Biochemist: The site has a phenylalanine set between a pair of tyrosines and a pair of asparagines, with acidic residues nearby. It belongs to E7166_01410, a UPF0122 protein from the Terrabacteria group.

The target sequence is MDSNTKLILLYDYYGELLTDKQKIYFEDYYFNNLTLSEISENNSVSRSAVQKQLKDIEDKLTNYEQKLQIIKRNKQIEKLLNKIDDSKLKNEISKLL

The starting antibody Fv, numbered sequentially along each chain, is VH: QVQLVQSGAEVKKPGSSVKVSCKASGGRTSGFAFSWVRQAPGQGLEWMGWIRLYDSETNYAQKFQGRVIITADESSNTAYMELNSLKSEDTAVYYCAKGFGRRDSSTGGLRMDRLTIWGQGTMVTVSS VL: DIVLTQTPLSLPVSLGDQASISCRSSQSLLHSDGDNYLHWYLQKPGQSPKLLIYKASNRASGVPDRFSGSGSGTDFTLKISRVEAEDLGVYFCSQTIPGQPFTFGAGTKLELK

Backbone model:
């Protein structure tokens, strides 16, 4: 899994813990491919301020998974689900993930 | 600037399949999601479905459910659309497009929105 | 699916004219976040569509200020204050309201008289 895909997965799980401004910076950069300069212009801040915010966001998301390990646990549960033949039960468990 | 470059035109017989590729290149090429949209000659635009790259989740328009398969290779920033059991009415230009990604305030989930970057289109002709 | 009805389907103009294109939706496109999920695209002859206006009234990057969008709920308008040759082509409205399949209007062809 490449590093950008990993960060987007972390953001899917933990992004609600970020501030509204941090969510927009992450989405603009990682979802929508805006440059640091474009984000800085849109927000009337320096390019270096944007870069620092993105680094802080990446560190927060990584730290949330290091401490909570929700992604790791869900992957382990998915492996067990592959052993279940009952498709209704499999679907019900998958909804909790 | 990010560009979407699609595979070349194809001529197919009825009952066969086609697979069109769409590669992101130029600038930072990682992305959130791709849509596929087609346009029959002289007609309007028709959304076929999307794929979300980080988890490979797909959503298909009901008209194409069961005939369309949308996939992606995130390592190459390439999306694919396969359309099976081709008919003459499937003759169209097929576009890929990048969706604008945002977290949905009502559900908290990640979703695709308006189409900000479009590929050049791939003409698929289905004839006997 | 949400139906988008564009009027007119063909709009003959002279260069320098003001042009106005309507898009009407079968359901409200006003989301609970306060935004209207209606967008406008221009497709020039032989080219891919290009985003002009998003969320009813916001110009996409690089779009001249002679383009403006307005409206809310079910009724939306795209205006061009002074038509230039580069503006000729087919204009599509499109909707992306959360929870619905994406749909497009049939298009409005902007062409010279």
């Amino acid at each position: 899994m490449d590093s950008n895909t990993k960060l987007i997965l972390l953001y899917d799980y933990y992004g609600e813990l970020l501030t509204d401004k941090q969510k927009i910076y992450f989405e603009d950069y990682y979802f929508n491919n805006l440059t640091l300069s474009e984000i800085s212009e849109n927000n009337s801040v320096s390019r270096s301020a944007v870069q620092k915010q993105l680094k802080d966001i990446e560190d927060k998301l990584t730290n949330y998974e290091q401490k909570l390990q929700i992604i790791k646990r869900n992957k382990q549960i998915e492996k067990l689900l592959n052993k279940i033949d009952d498709s209704k039960l499999k679907n019900e468990i998958s909804k909790l993930l | 600037q990010v560009q979407l470059v699609q595979s070349g035109a194809e001529v197919k017989k009825p009952g066969s399949s086609v697979k069109v590729s769409c590669k992101a290149s130029g600038g930072r090429t990682s992305g959130f999601a791709f849509s596929w949209v087609r346009q029959a000659p002289g007609q309007g635009l028709e959304w076929m479905g999307w794929i979300r790259l980080y988890d490979s989740e797909t959503n298909y328009a009901q008209k194409f459910q069961g005939r369309v398969i949308i996939t992606a290779d995130e390592s190459s920033n390439t999306a694919y659309m396969e359309l099976n059991s081709l008919k003459s009415e499937d003759t169209a230009v097929y576009y890929c497009a990048k969706g604008f990604g945002r977290r949905d305030s009502s559900t908290g989930g990640l979703r695709m929105d308006r189409l900000t970057i479009w590929g050049q289109g791939t003409m698929v002709t289905v004839s006997s | 699916d949400i139906v988008l009805t564009q009027t007119p389907l063909s709009l003959p103009v002279s260069l320098g004219d003001q042009a106005s294109i309507s898009c009407r939706s079968s359901q409200s496109l006003l989301h609970s976040d306060g935004d209207n999920y209606l967008h406008w695209y221009l497709q020039k002859p032989g080219q891919s569509p290009k985003l002009l206006i998003y969320k009813a009234s916001n110009r996409a990057s690089g779009v001249p200020d002679r383009f403006s969008g307005s409206g809310s709920g079910t009724d939306f308008t795209l205006k061009i204050s002074r038509v230039e040759a580069e503006d000729l082509g087919v204009y599509f409205c499109s909707q992306t309201i959360p929870g619905q399949p994406f749909t497009f209007g049939a298009g409005t062809k902007l062409e010279l008289k």

Structural biologist: That phenylalanine is target F31, and the starting contacts all come from the heavy chain. Every structure and binding outcome here is a computed estimate, not a measurement.

Biochemist: Heavy Y54 in CDR-H2 lies against target I8, L9 and D12, hydrogen-bonding to D12. Heavy F100 in CDR-H3 rests on target N32. True or false: Y54Q with F100D changes binding very little.

Structural biologist: False; predicted binding deteriorates sharply. The pose shifts, heavy Q54 keeps only target I8, and heavy D100 just grazes target F31. Losing two rings and adding a charge to face an acidic surface could both contribute.

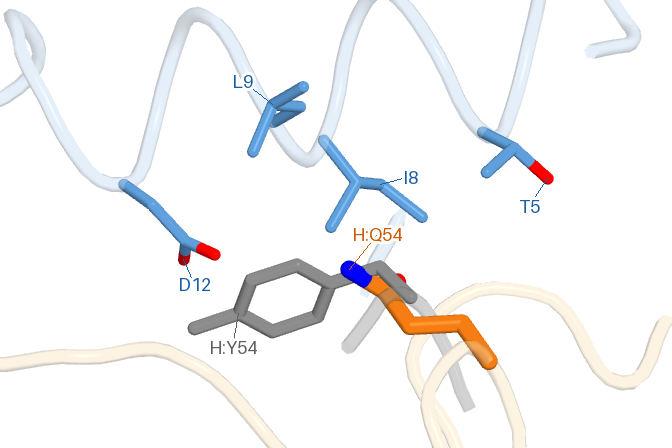
Heavy Y54Q near target I8, L9 and D12, with the old side chain gray, the new orange and target residues blue. Dashes in these pictures mark polar contacts in a single prediction; the text follows the consensus of the predictions, so the two can differ.

Biochemist: Back at the start, say whether heavy F100H with T107S hurts or helps. The latter CDR-H3 position has no stable target contact.

Structural biologist: It helps in the prediction, and this design becomes the running best. Heavy H100 still rests on target N32, heavy S107 stays uninvolved, and heavy S30 gains a hydrogen bond to target D2. A polar ring plausibly suits asparagine, though neither replacement is isolated.

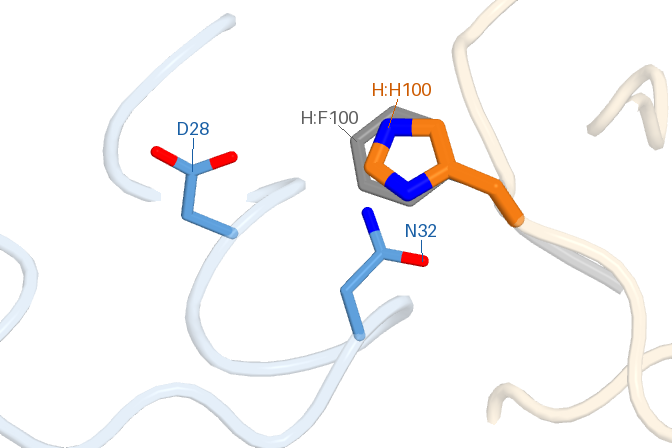
Heavy F100H beside target D28 and N32.

Biochemist: Heavy G99 in CDR-H3 only brushes target N32. After G99R, with Y54L replacing the tyrosine on target I8, L9 and D12, is binding more or less avid?

Structural biologist: Far less avid, the prediction suggests. No reliable pose emerges, so contacts cannot explain it. Leucine lacks tyrosine's hydroxyl, and arginine may not fit a glycine's space.

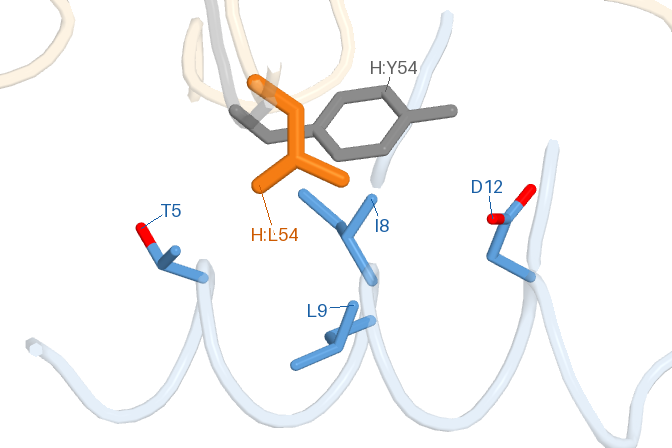
Heavy Y54L with target T5, I8, L9 and D12.

Biochemist: Heavy H100 sits on target N32. Does H100W leave the target bound more firmly than the running best does?

Structural biologist: No, much less firmly, as modelled. Tryptophan reaches target F31 as well as N32, but heavy R28 loses hydrogen bonds to target Y29 and N33. The larger ring probably disturbs the neighboring loop's fit.

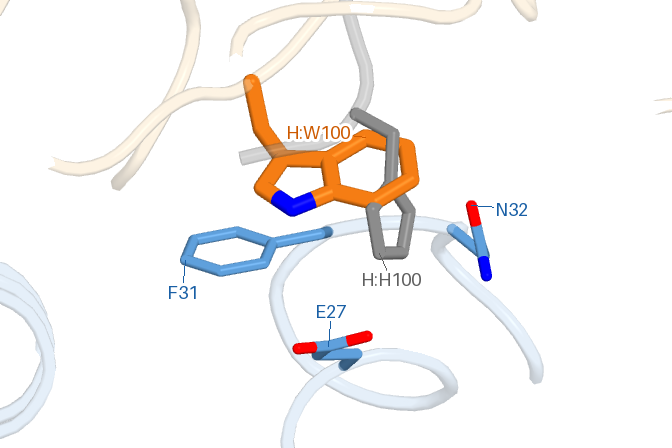
Heavy H100W near target E27, F31 and N32, with the old binder laid onto the new pose.

Biochemist: Heavy G101 in CDR-H3 hydrogen-bonds to target N32 through its backbone. Does the G101L variant bind less or more avidly?

Structural biologist: More avidly, by prediction, so it is the new running best. Leucine keeps that bond and adds contact with target F31, while heavy R52 gains a salt bridge to target D12. Covering the aromatic ring is a likely benefit.

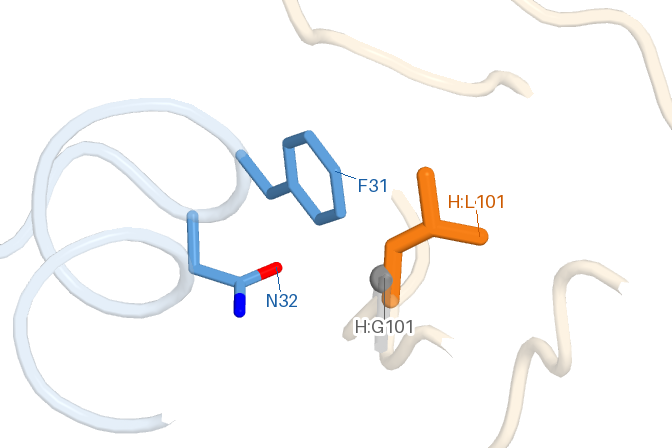
Heavy G101L beside target F31 and N32.

Biochemist: Heavy R103 in CDR-H3 now forms a salt bridge with target D12 and a backbone hydrogen bond to target E27. Is R103K likely to make the binder stickier?

Structural biologist: No, predicted binding is unchanged, and the running best stays. Lysine preserves both interactions and touches target Y11, so it seems an adequate substitute.

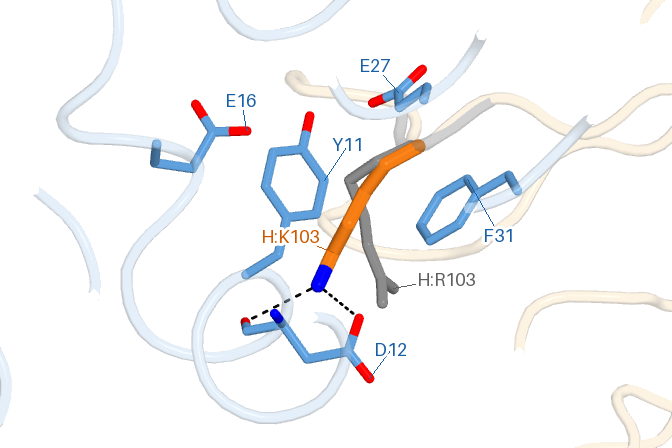
Heavy R103K among target Y11, D12, E16, E27 and F31.

Biochemist: Heavy F32 in CDR-H1 leans on target N33. True or false: F32L changes binding very little.

Structural biologist: True in the prediction, so arginine-for-lysine style caution applies again: the running best stays. Leucine only skims target F31 and N33, while heavy V2 picks up contact with N33. The ring appears dispensable.

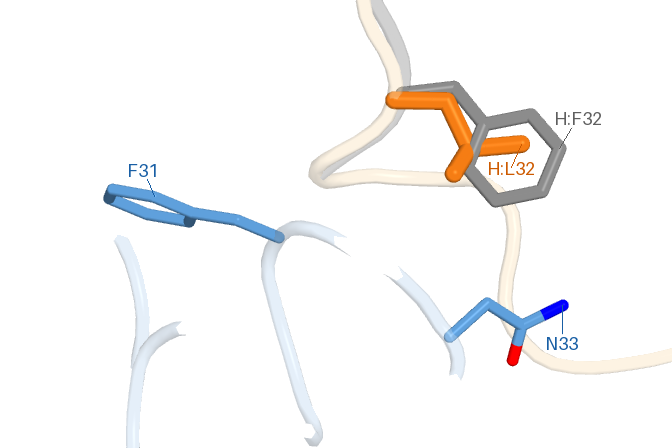
Heavy F32L near target F31 and N33.

Biochemist: Heavy R28 in CDR-H1 hydrogen-bonds to target Y29, N33 and L34, and heavy R103 pairs with target D12. Do R28Q and R103Q together hurt or help?

Structural biologist: They hurt predicted binding badly. The antibody adopts a different pose, with heavy Q28 at target D2 and N4, and heavy Q103 at target D12 and Y13. Removing two positive charges may weaken attraction to this acidic site, but the blame cannot be divided.

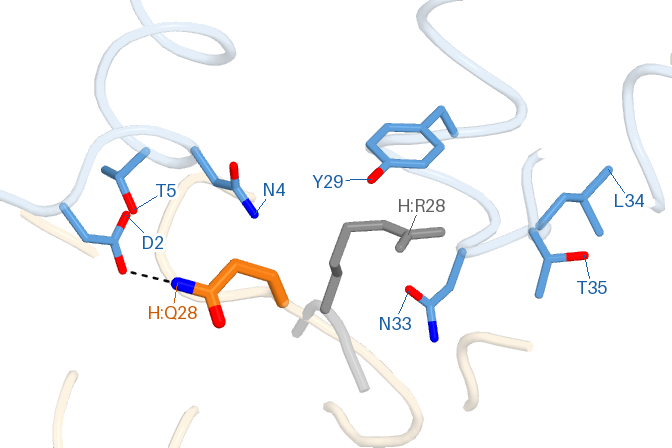
Heavy R28Q with target D2, N4, Y29, N33 and L34.

Biochemist: Heavy L101 covers target F31, and heavy R103 holds target D12 and E27. After L101M with R103I, is binding more or less avid?

Structural biologist: Apparently neither; modelled binding looks unchanged, and neither is kept. Methionine does leucine's job. Isoleucine loses the salt bridge but keeps the backbone bond and lies against target Y11, E27 and F31, which may compensate.

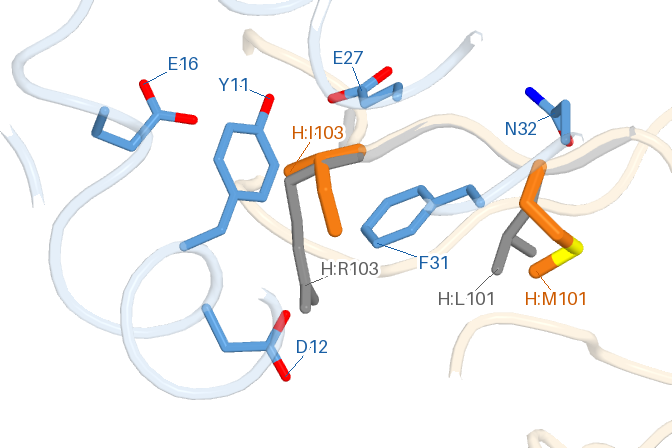
Heavy R103I and L101M near target Y11, E27, F31 and N32.

Biochemist: Heavy R52 in CDR-H2 bridges to target D12, and heavy H100 now hydrogen-bonds to target N32. Does R52I with H100K leave the target bound more firmly?

Structural biologist: No, far less firmly, the model suggests. The pose shifts, isoleucine finds no lasting contact, and lysine touches target N32 without the hydrogen bond. Either loss could matter.

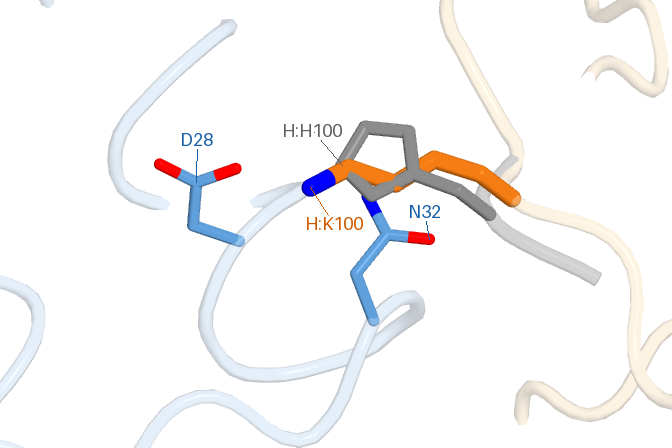
Heavy H100K beside target D28 and N32.

Biochemist: Heavy F32 leans on target N33, and heavy D55 in CDR-H2 sits near the like-charged target D12. Does the variant with F32M and D55N bind less or more avidly?

Structural biologist: More avidly, as computed, making it the running best. Both new side chains touch the target only lightly, and heavy K98 gains a hydrogen bond to target N33. Relief of repulsion at target D12 is a plausible reason, although D55N is not tested alone.

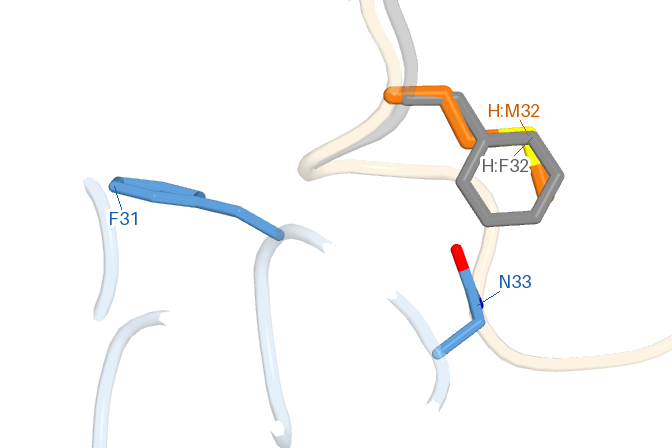
Heavy F32M near target F31 and N33.

Biochemist: Heavy R52 still pairs with target D12. Is R52K likely to make the binder stickier?

Structural biologist: No, it is predicted to be less sticky. Lysine makes no consistent contact, and heavy Y54 slips off target T5 and L9. Charge alone seems insufficient; arginine's reach and forked tip probably matter.

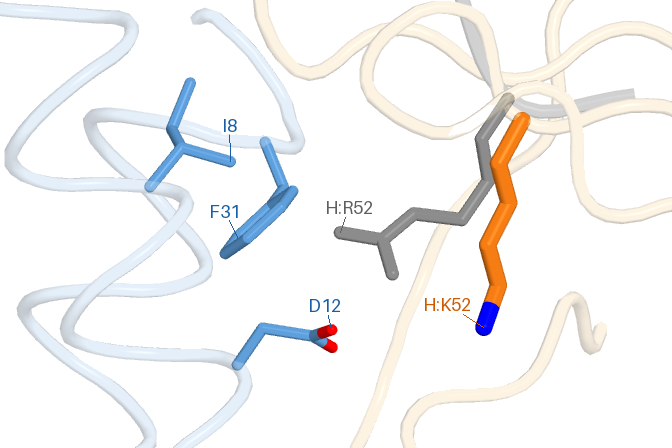
Heavy R52K with target I8, D12 and F31.

Biochemist: Heavy L101 meets target F31 with its side chain and N32 with its backbone. True or false: L101H changes binding very little.

Structural biologist: True, computationally, and leucine stays. Histidine keeps both contacts, suggesting that covering target F31 matters more than the exact chemistry.

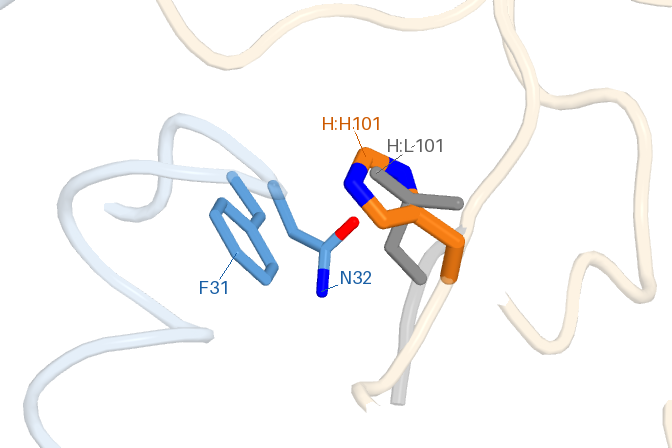
Heavy L101H beside target F31 and N32.

Biochemist: Heavy R28 engages target Y29, Y30, N33 and L34, while heavy S30 in CDR-H1 hydrogen-bonds to target T5. Does R28K with S30E hurt or help?

Structural biologist: Neither, in the prediction, so the running best holds. Lysine retains most of arginine's contacts. Glutamate gives up target T5 and touches N4 and the like-charged D2; the contacts don't explain why that is tolerated.

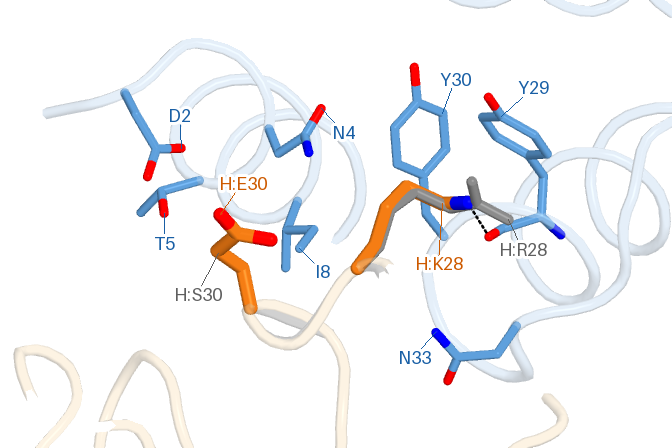
Heavy R28K and S30E near target D2, N4, T5, Y29, Y30 and N33.

Biochemist: After heavy R28G, at that same contact with target Y29 and its neighbors, plus L101M over target F31, is binding more or less avid?

Structural biologist: Predicted binding looks unchanged, and neither is carried forward. Glycine hardly reaches target N33, but heavy T29 gains a hydrogen bond to the backbone of target Y30, and methionine still covers F31. Despite its many contacts, heavy R28 seems replaceable here.

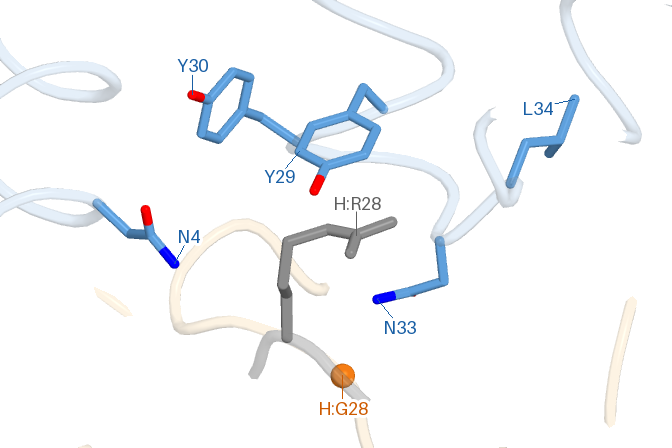
Heavy R28G near target Y29, Y30, N33 and L34.

Biochemist: Heavy M32 only grazes target F31 and N33. Does M32I leave the target bound more firmly?

Structural biologist: No, just as firmly, by prediction, so methionine stays. Isoleucine merely brushes target N33, consistent with a tolerant position.

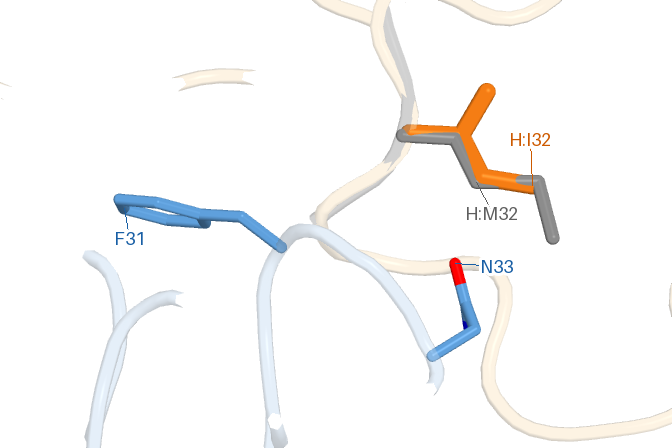
Heavy M32I near target F31 and N33.

Biochemist: Which design is best overall?

Structural biologist: The one carrying heavy F32M, D55N, F100H, G101L and T107S. It has a confidently modelled interface and is predicted to bind far better than the start.

Its sequence is VH: QVQLVQSGAEVKKPGSSVKVSCKASGGRTSGMAFSWVRQAPGQGLEWMGWIRLYNSETNYAQKFQGRVIITADESSNTAYMELNSLKSEDTAVYYCAKGHLRRDSSSGGLRMDRLTIWGQGTMVTVSS VL: DIVLTQTPLSLPVSLGDQASISCRSSQSLLHSDGDNYLHWYLQKPGQSPKLLIYKASNRASGVPDRFSGSGSGTDFTLKISRVEAEDLGVYFCSQTIPGQPFTFGAGTKLELK

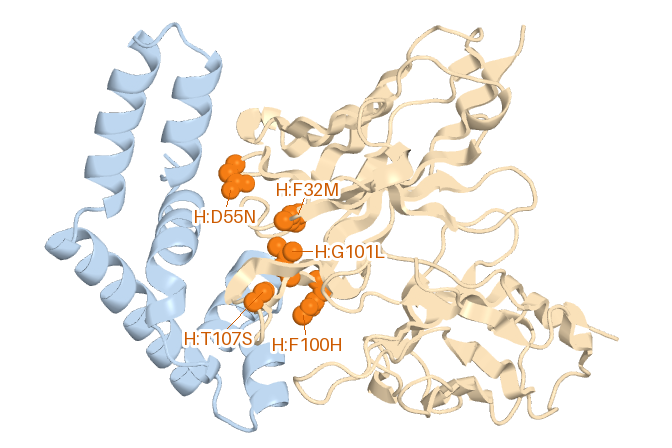
The final complex, with the target pale blue, the binder pale orange and side chains that differ from the start as orange spheres.

Biochemist: What does this target want from a binder?

Structural biologist: The predictions favor heavy R52 and Y54 around target D12, with the tyrosine also spanning target T5, I8 and L9, and a neutral residue at heavy 55. They favor histidine at heavy 100 against target N32, and leucine, methionine or histidine at heavy 101 over target F31. Heavy R102, never varied, pairs with target E27 and D28. Heavy 103 accepts a positive side chain or, alongside methionine at 101, isoleucine, while heavy 28 and 32 are fairly forgiving.

The predictions argue against tryptophan at heavy 100 and lysine at heavy 52. On the weaker evidence of paired replacements, they also disfavor a charge at heavy 100, losing heavy Y54, and glutamines at heavy 28 and 103 together.